Scientist: The target is rubrerythrin from Mahella, possibly a single domain of it: MELDQINELEALRIAVEIEENGYEFYTKAIEMVSDIEVKALFQRLAREEKAHAARFQAIYDKYLADNPAGSDEYIYDPEVSSYLKAISMSAVFPPVGEIDDVVEQVADIYDVLDLALQVEKDSILYYSELAAHAKNPAAKSAFSALISEERKHVIDIQRLLDLLDTDSI

The starting design is an 87-residue minibinder: ASKEIRRFLRAFRIRWLTPRWGEKLAVPLAARFSFLAAESSDPELRRLLEKAAARLSSPEGAEELKRFFDEFFATGGSVEEAVAYLR

The predicted pose of the binder on its target:
């Protein structure tokens, strides 16, 4: 496989990594805020990201079991593959090893919530592109379901941002 | 500058300044800005993101934009300055 190409198995592996990084991000974010409602939201989001990682891992394992030779039949177009790879590596949640550096850049609760909002929107971008190109029905269904769930995350984060804006003095 | 633009730039600053995360961010930036433009409800943000994406279509434009953001975030520049540059 070309270094810049992604097949569907690789896309599933990357999805697991994104969701695992999301779990670590929200686990750390709980430590960065004192507001009880924001902590509760981040606790729920951490649990949901962990559940998402487990869901993608199960799909990945079944795909591999059904295709023990490791087929490359679902090779994405090279331009699309390079784009998806770059987005997944740079645009969604920070890599686990970089979380402490993120903490150093955060000044207040608005920074944390604004960052969470943008990374959730980035996950929607990533899963939207994967759903559009997925050929395996279980993978396509999972990517589509995650788009809906990530939209709920965006709504919840936005509500807290709006509330904080109106109560800020 | 709209609240949406301020929120975007605040989060973008953190991502840009985080080592290795910032290095990788620049590669897909044109496609990312085009997507965010399509998702924005603010006409001014859409226009700014489209212009930024167009600049990124060439190596020269991409390098110039990287230099601007490197200096902008290092000096604590204002949202208004970023908007003016992107115009």
């Amino acid at each position: 496989m070309e270094l810049d190409q992604i097949n569907e198995l690789e896309a599933l592996r990357i999805a697991v990594e994104i969701e695992e990084n999301g779990y670590e991000f929200y686990t750390k974010a709980i430590e960065m805020v004192s507001d009880i409602e924001v902590k509760a939201l981040f606790q729920r989001l951490a649990r949901e990201e962990k559940a998402h990682a487990a869901r993608f891992q199960a799909i990945y394992d079944k795909y591999l079991a059904d295709n023990p030779a490791g087929s490359d039949e679902y090779i994405y177009d090279p331009e699309v593959s390079s784009y998806l790879k770059a987005i997944s590596m740079s645009a969604v949640f920070p890599p686990v090893g970089e979380i402490d550096d993120v903490v150093e850049q955060v000044a207040d609760i608005y920074d944390v919530l604004d960052l969470a909002l943008q990374v959730e929107k980035d996950s929607i971008l990533y899963y939207s592109e994967l759903a559009a190109h997925a050929k395996n029905p279980a993978a396509k269904s999972a990517f589509s379901a995650l788009i809906s769930e990530e939209r709920k995350h965006v709504i919840d984060i936005q509500r807290l941002l709006d509330l904080l804006d109106t109560d800020s003095i | 500058a709209s609240k949406e633009i301020r929120r975007f730039l605040r989060a973008f600053r953190i991502r840009w300044l985080t080592p290795r995360w910032g290095e990788k961010l620049a590669v897909p930036l044109a496609a990312r800005f085009s997507f965010l433009a399509a998702e924005s409800s603010d006409p001014e943000l859409r226009r700014l993101l489209e212009k930024a994406a167009a600049r990124l279509s060439s190596p020269e434009g991409a390098e110039e934009l990287k230099r601007f953001f490197d200096e902008f975030f290092a000096t604590g520049g204002s949202v208004e300055e970023a908007v003016a540059y992107l115009r």

How does it sit?

Colleague: Its first helix lays arginines against the target's Asp111, Asp114, Asp122, Asp162 and Asp165. A loop follows, with binder Trp21 among the target's Phe93, Pro94, Val102 and Leu115, and the second helix reaches target Ala86 and Asp122. All the structures and binding effects here are computed, and none is measured.

Scientist: Binder Ala11, in the first helix, rests against target Asp114, Leu115 and Gln118. What does A11F do?

Colleague: Computed binding goes down. The model cannot place this variant reliably, perhaps because a ring needs more room than the site offers.

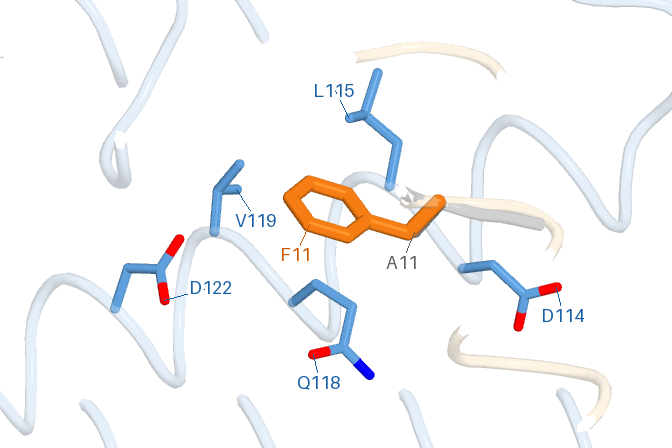
A11F by target Asp114, Leu115 and Gln118, with the old side chain gray, the new one orange and target residues blue. Throughout, dashed lines are the polar contacts of just the one model drawn; the text counts only contacts that most of the models share.

Scientist: Binder Arg7 touches target Asp114 and Leu161 and forms salt bridges with Asp162 and Asp165. What about R7K?

Colleague: It is less likely to bind, by the model, and its position is uncertain. Lysine keeps the charge, but arginine's broad guanidinium group may span neighboring carboxylates better.

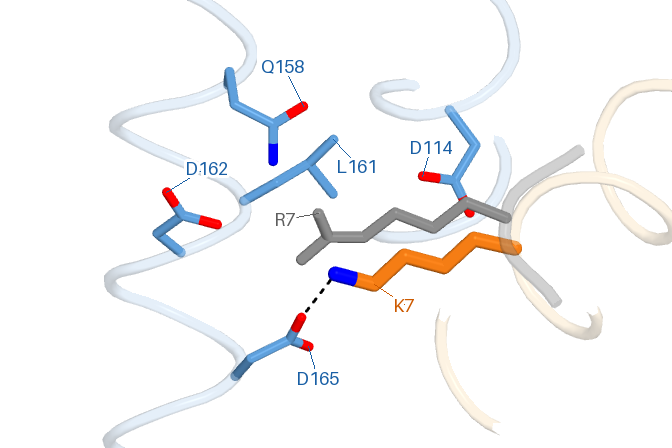
R7K near target Asp114, Asp162 and Asp165.

Scientist: In the binder's loop, Leu25 lies against target Ser90. How does L25P fare?

Colleague: The modelled interface improves greatly, making this the best design so far. Pro25 has no consistent contact here, but binder Val27 now meets target Tyr83, and binder Arg10 pairs with Asp108. Proline restricts the backbone, so it may set the loop in a better shape.

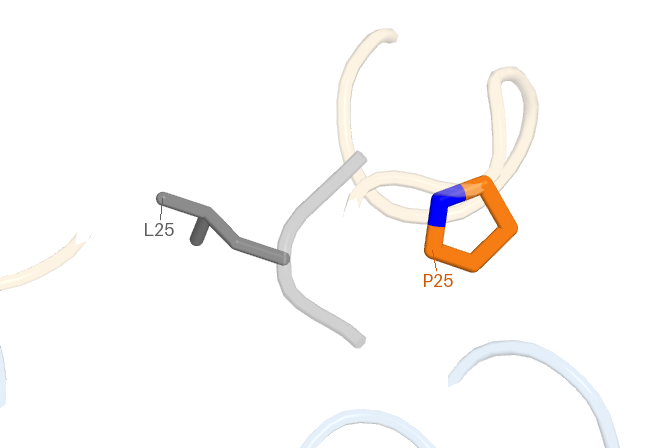
L25P, with the old binder overlaid on the new pose and no target residue near enough to draw.

Scientist: Building on that, what about A11H with R32A? Ala11 touches target Asp114, Leu115 and Gln118, and the second helix's Arg32 pairs with Asp122.

Colleague: The pair comes out far behind in the prediction, with no dependable pose. Histidine may crowd the site as phenylalanine seems to, but alanine also removes a salt bridge, so the cause is unresolved.

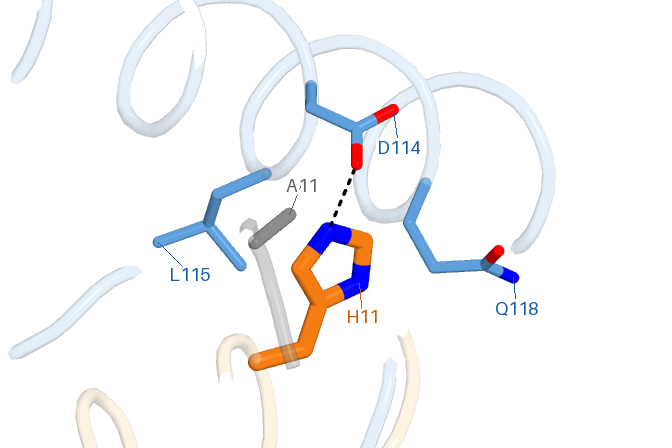
A11H beside target Asp114, Leu115 and Gln118.

Scientist: And R7L with W21M? Arg7 bridges target Asp162 and Asp165, while Trp21 hydrogen-bonds to Ala91's backbone and nestles among Phe93, Pro94 and Leu115.

Colleague: Computed binding drops sharply, and the binder has no clear placement. Leucine cannot form salt bridges, and methionine lacks tryptophan's ring and hydrogen-bond donor. Either loss could matter.

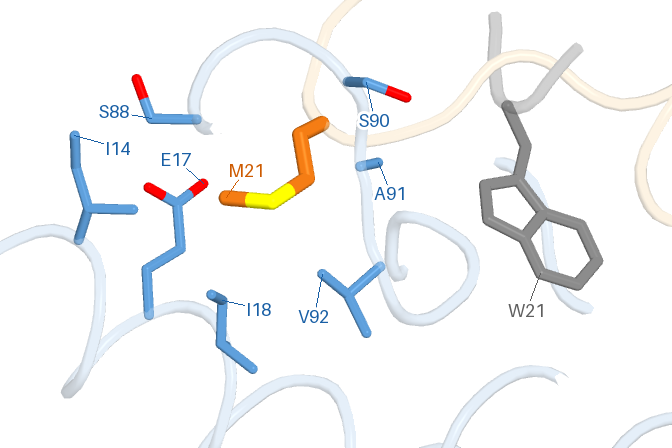
W21M overlaid on the earlier pose, near the target's Ile14, Ser88, Ser90 and Ala91.

Scientist: Gly22, in the binder's loop, makes no lasting contact. What happens with G22R?

Colleague: Predicted binding is about the same, so glycine stays. The arginine finds no steady partner either, which probably explains the lack of effect.

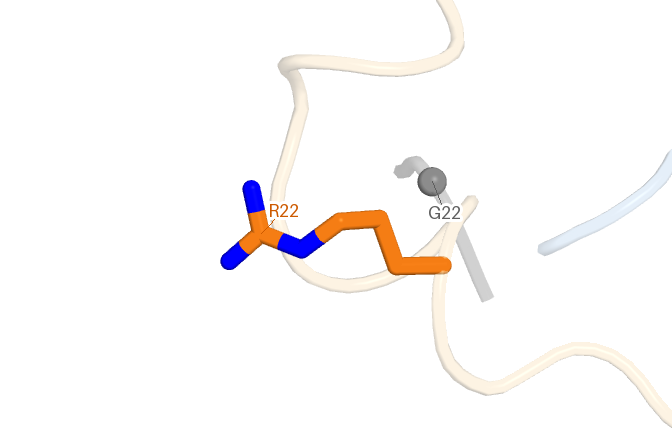
G22R, with the old binder overlaid on the new pose and no target residue within drawing range.

Scientist: What does R7K do with Pro25 present? Arg7 here touches target Asp114 and pairs with Asp162 and Asp165.

Colleague: It is computed to be strongly unfavorable, again without a trustworthy pose. This acidic patch appears to need arginine's shape or reach as well as its charge.

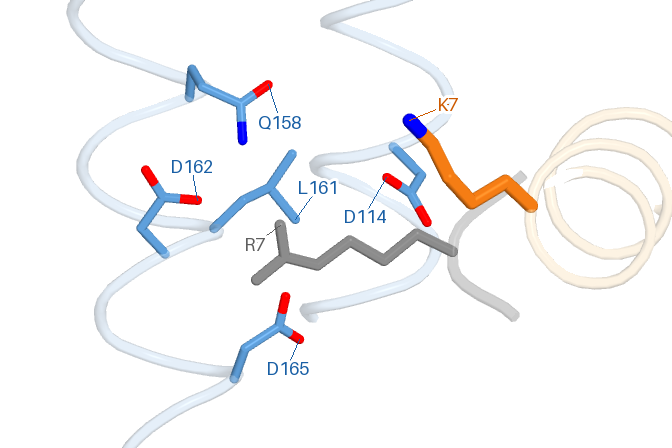
R7K among target Asp114, Leu161, Asp162 and Asp165.

Scientist: In the second helix, Arg32 forms a salt bridge with target Asp122, and Leu36 leans on Lys121. What about R32S with L36Q?

Colleague: The variant comes out ahead in the prediction and becomes the best design so far. Ser32 and Gln36 both hydrogen-bond to Asp122, and Gln36 also bonds to Gln118's backbone while still touching Lys121. Compact, neutral donors may suit this polar patch, though neither mutation can be credited alone.

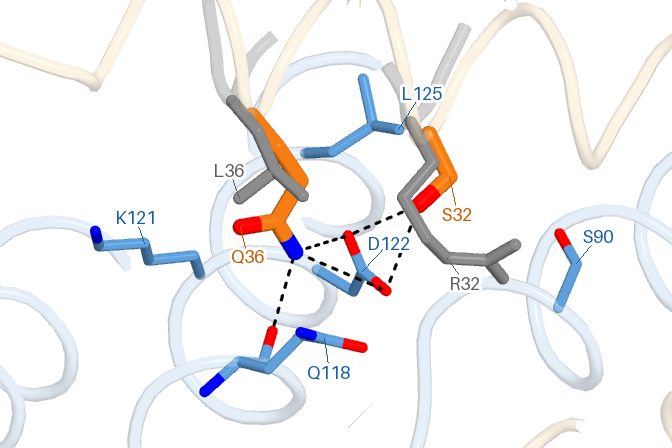
R32S and L36Q around target Gln118, Lys121 and Asp122.

Scientist: With those kept, binder Phe8 lies on target Gln118 and hydrogen-bonds to it through its backbone. How does F8T do?

Colleague: The modelled interface deteriorates badly. Thr8 only grazes Gln118, and binder Arg15 loses its hold on that residue too. The ring probably supplies packing that a short, branched side chain cannot.

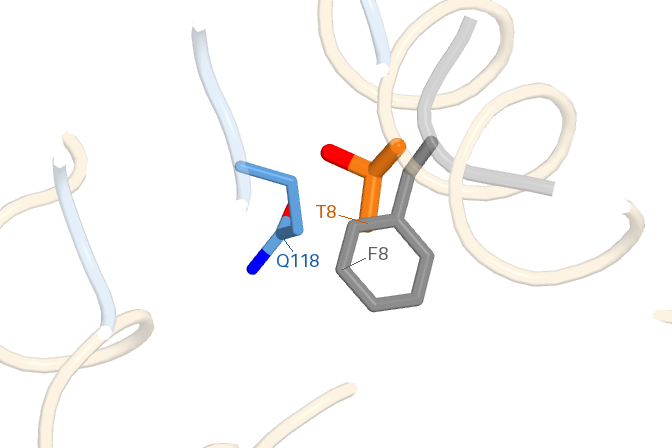
F8T next to target Gln118.

Scientist: Binder Ser32 hydrogen-bonds to target Asp122. What comes of S32W?

Colleague: Computed binding goes down a long way. Trp32 keeps a bond to Asp122 and reaches Ala91, but binder Lys3 loses its salt bridge to Asp165, and Phe8 its bond to Gln118. The bulky ring may push the binder out of position.

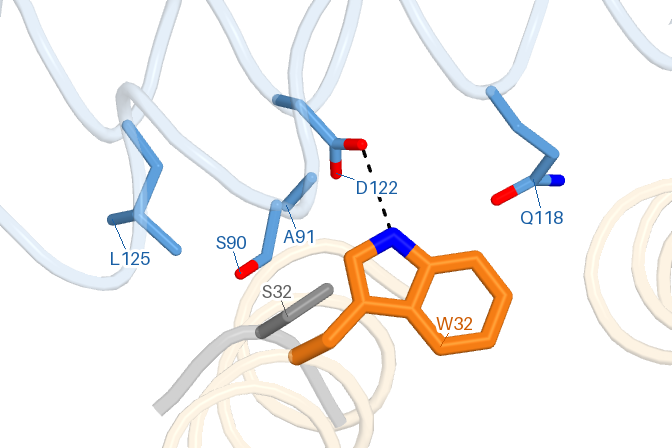
S32W near target Ala91 and Asp122.

Scientist: What about F12L with Q36W? Binder Phe12 just brushes target Gln118, while Gln36 bonds to its backbone and to Asp122 and touches Lys121.

Colleague: That variant is much less likely to bind, by the model. Leu12 has no regular contact, and Trp36 still bonds to Asp122 but gives up Lys121 and the backbone bond. Bulk at 36 may be responsible, or Phe12 may support the binder's fold.

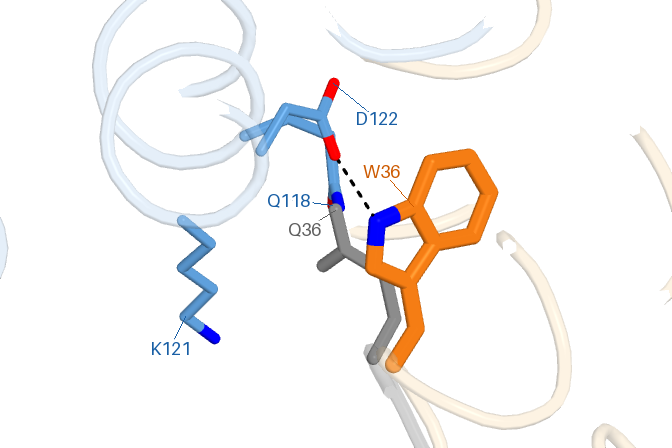
Q36W beside target Gln118, Lys121 and Asp122.

Scientist: And F8V with F35M? Phe8 meets target Gln118, and the second helix's Phe35 covers Lys121, Ile124 and Leu125.

Colleague: Together they are computed to be very unfavorable, and no pose is reliable. Valine is short and branched like threonine, and methionine may cover that largely hydrophobic patch less well than a ring. Their effects can't be separated.

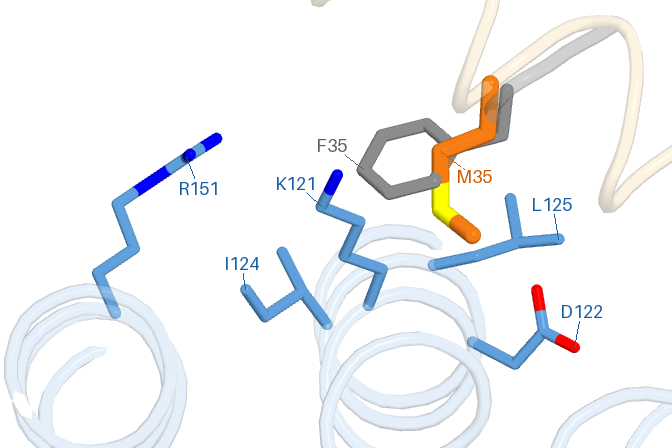
F35M overlaid on the earlier pose, by target Lys121, Ile124 and Leu125.

Scientist: Binder Lys3 pairs with target Asp165, and Phe8 lies on Gln118. What do K3V and F8E do together?

Colleague: They come out well behind in the prediction. Val3 hardly reaches Asp165, while Glu8 hydrogen-bonds to Gln118 without the ring's packing. An added negative charge may also suit this acidic surface poorly.

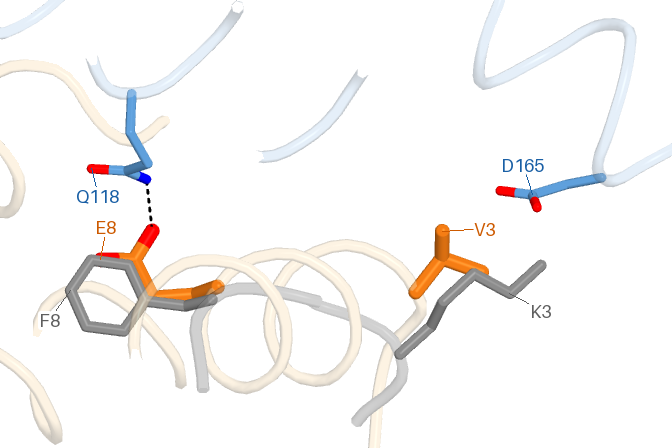
F8E and K3V with target Gln118 and Asp165.

Scientist: Leu17, ending the binder's first helix, touches target Gln105. How about L17S?

Colleague: The modelled interface is essentially unchanged, and leucine stays. Serine scarcely meets Gln105, suggesting that this contact contributes little.

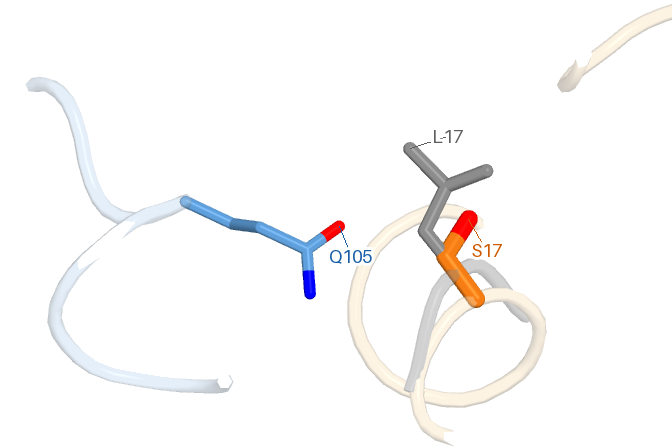
L17S near target Gln105.

Scientist: What about K3A alone, at the lysine that pairs with target Asp165?

Colleague: Computed binding holds about level, so the mutation is not carried forward. Ala3 loses the contact while binder Trp21 gains packing on target Phe93, Pro95 and Val102. The salt bridge looks dispensable, which points toward F8E as the likelier problem in the earlier pair.

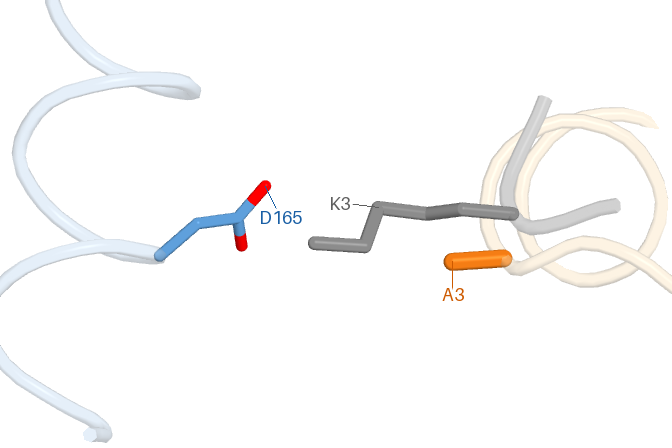
K3A near target Asp165.

Scientist: Pro28, early in the binder's second helix, sits on target Ala86 and Ile87. What does P28A do?

Colleague: It is more likely to bind, by the model, and is now the best design so far. Ala28 touches the same residues, so the contacts don't explain the gain. Alanine may let the helix form more regularly while still fitting this nonpolar spot.

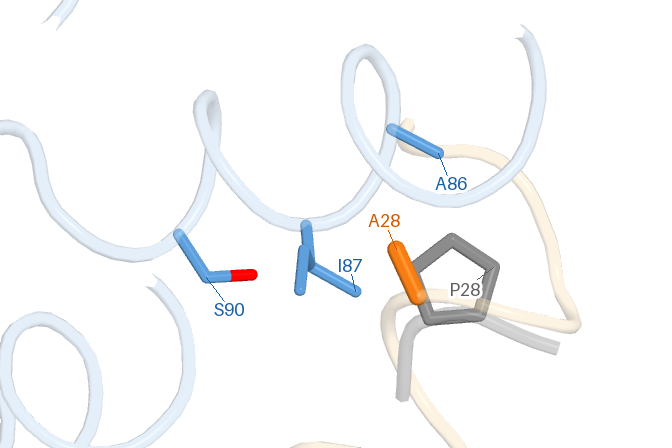
P28A against target Ala86 and Ile87.

Scientist: From there, what about K24A with Q36L? The loop's Lys24 touches target Met89, and Gln36 contacts Lys121 and bonds to Gln118's backbone and Asp122.

Colleague: The modelled interface deteriorates. Ala24 loses Met89, and Leu36 keeps only Lys121. Leucine's side chain cannot hydrogen-bond, a plausible cause, although the mutation at 24 may contribute.

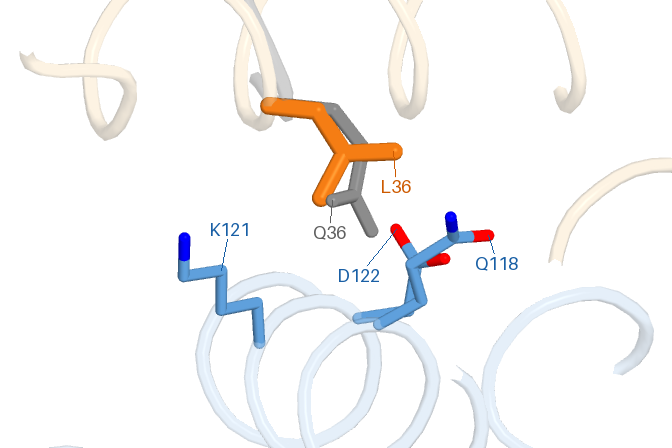
Q36L beside target Gln118, Lys121 and Asp122.

Scientist: Which design is best overall?

Colleague: The one carrying L25P, P28A, R32S and L36Q. It comes out far ahead of the start in the prediction, and its interface is modelled with confidence.

Its sequence is: ASKEIRRFLRAFRIRWLTPRWGEKPAVALAASFSFQAAESSDPELRRLLEKAAARLSSPEGAEELKRFFDEFFATGGSVEEAVAYLR

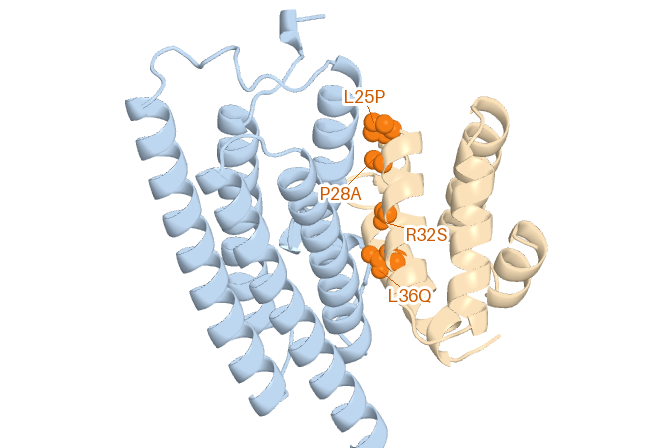
The final complex, with the target pale blue, the binder pale orange and side chains that differ from the start as orange spheres.

Scientist: So what does this target want from a binder?

Colleague: The predictions favor arginines facing its aspartates, most clearly binder Arg7, which finally pairs with Asp114 and Asp165. Arg10 and Arg15 also make salt bridges, though neither is varied. They favor a ring at 8 against target Gln118, a small residue at 11 against Asp114 and Leu115, and compact polar side chains at 32 and 36 around Asp122. Binder Phe35 covers Ile124 and Leu125, but its own contribution is never isolated. Proline at 25 and alanine at 28 suit the surface around target Ala86, while positions 3, 17 and 22 tolerate the mutations tried.

The predictions argue against lysine at 7, replacing the ring at 8, and bulky rings at 11 or 32. Tryptophan and leucine at 36 also look unfavorable, though each appears only alongside another change.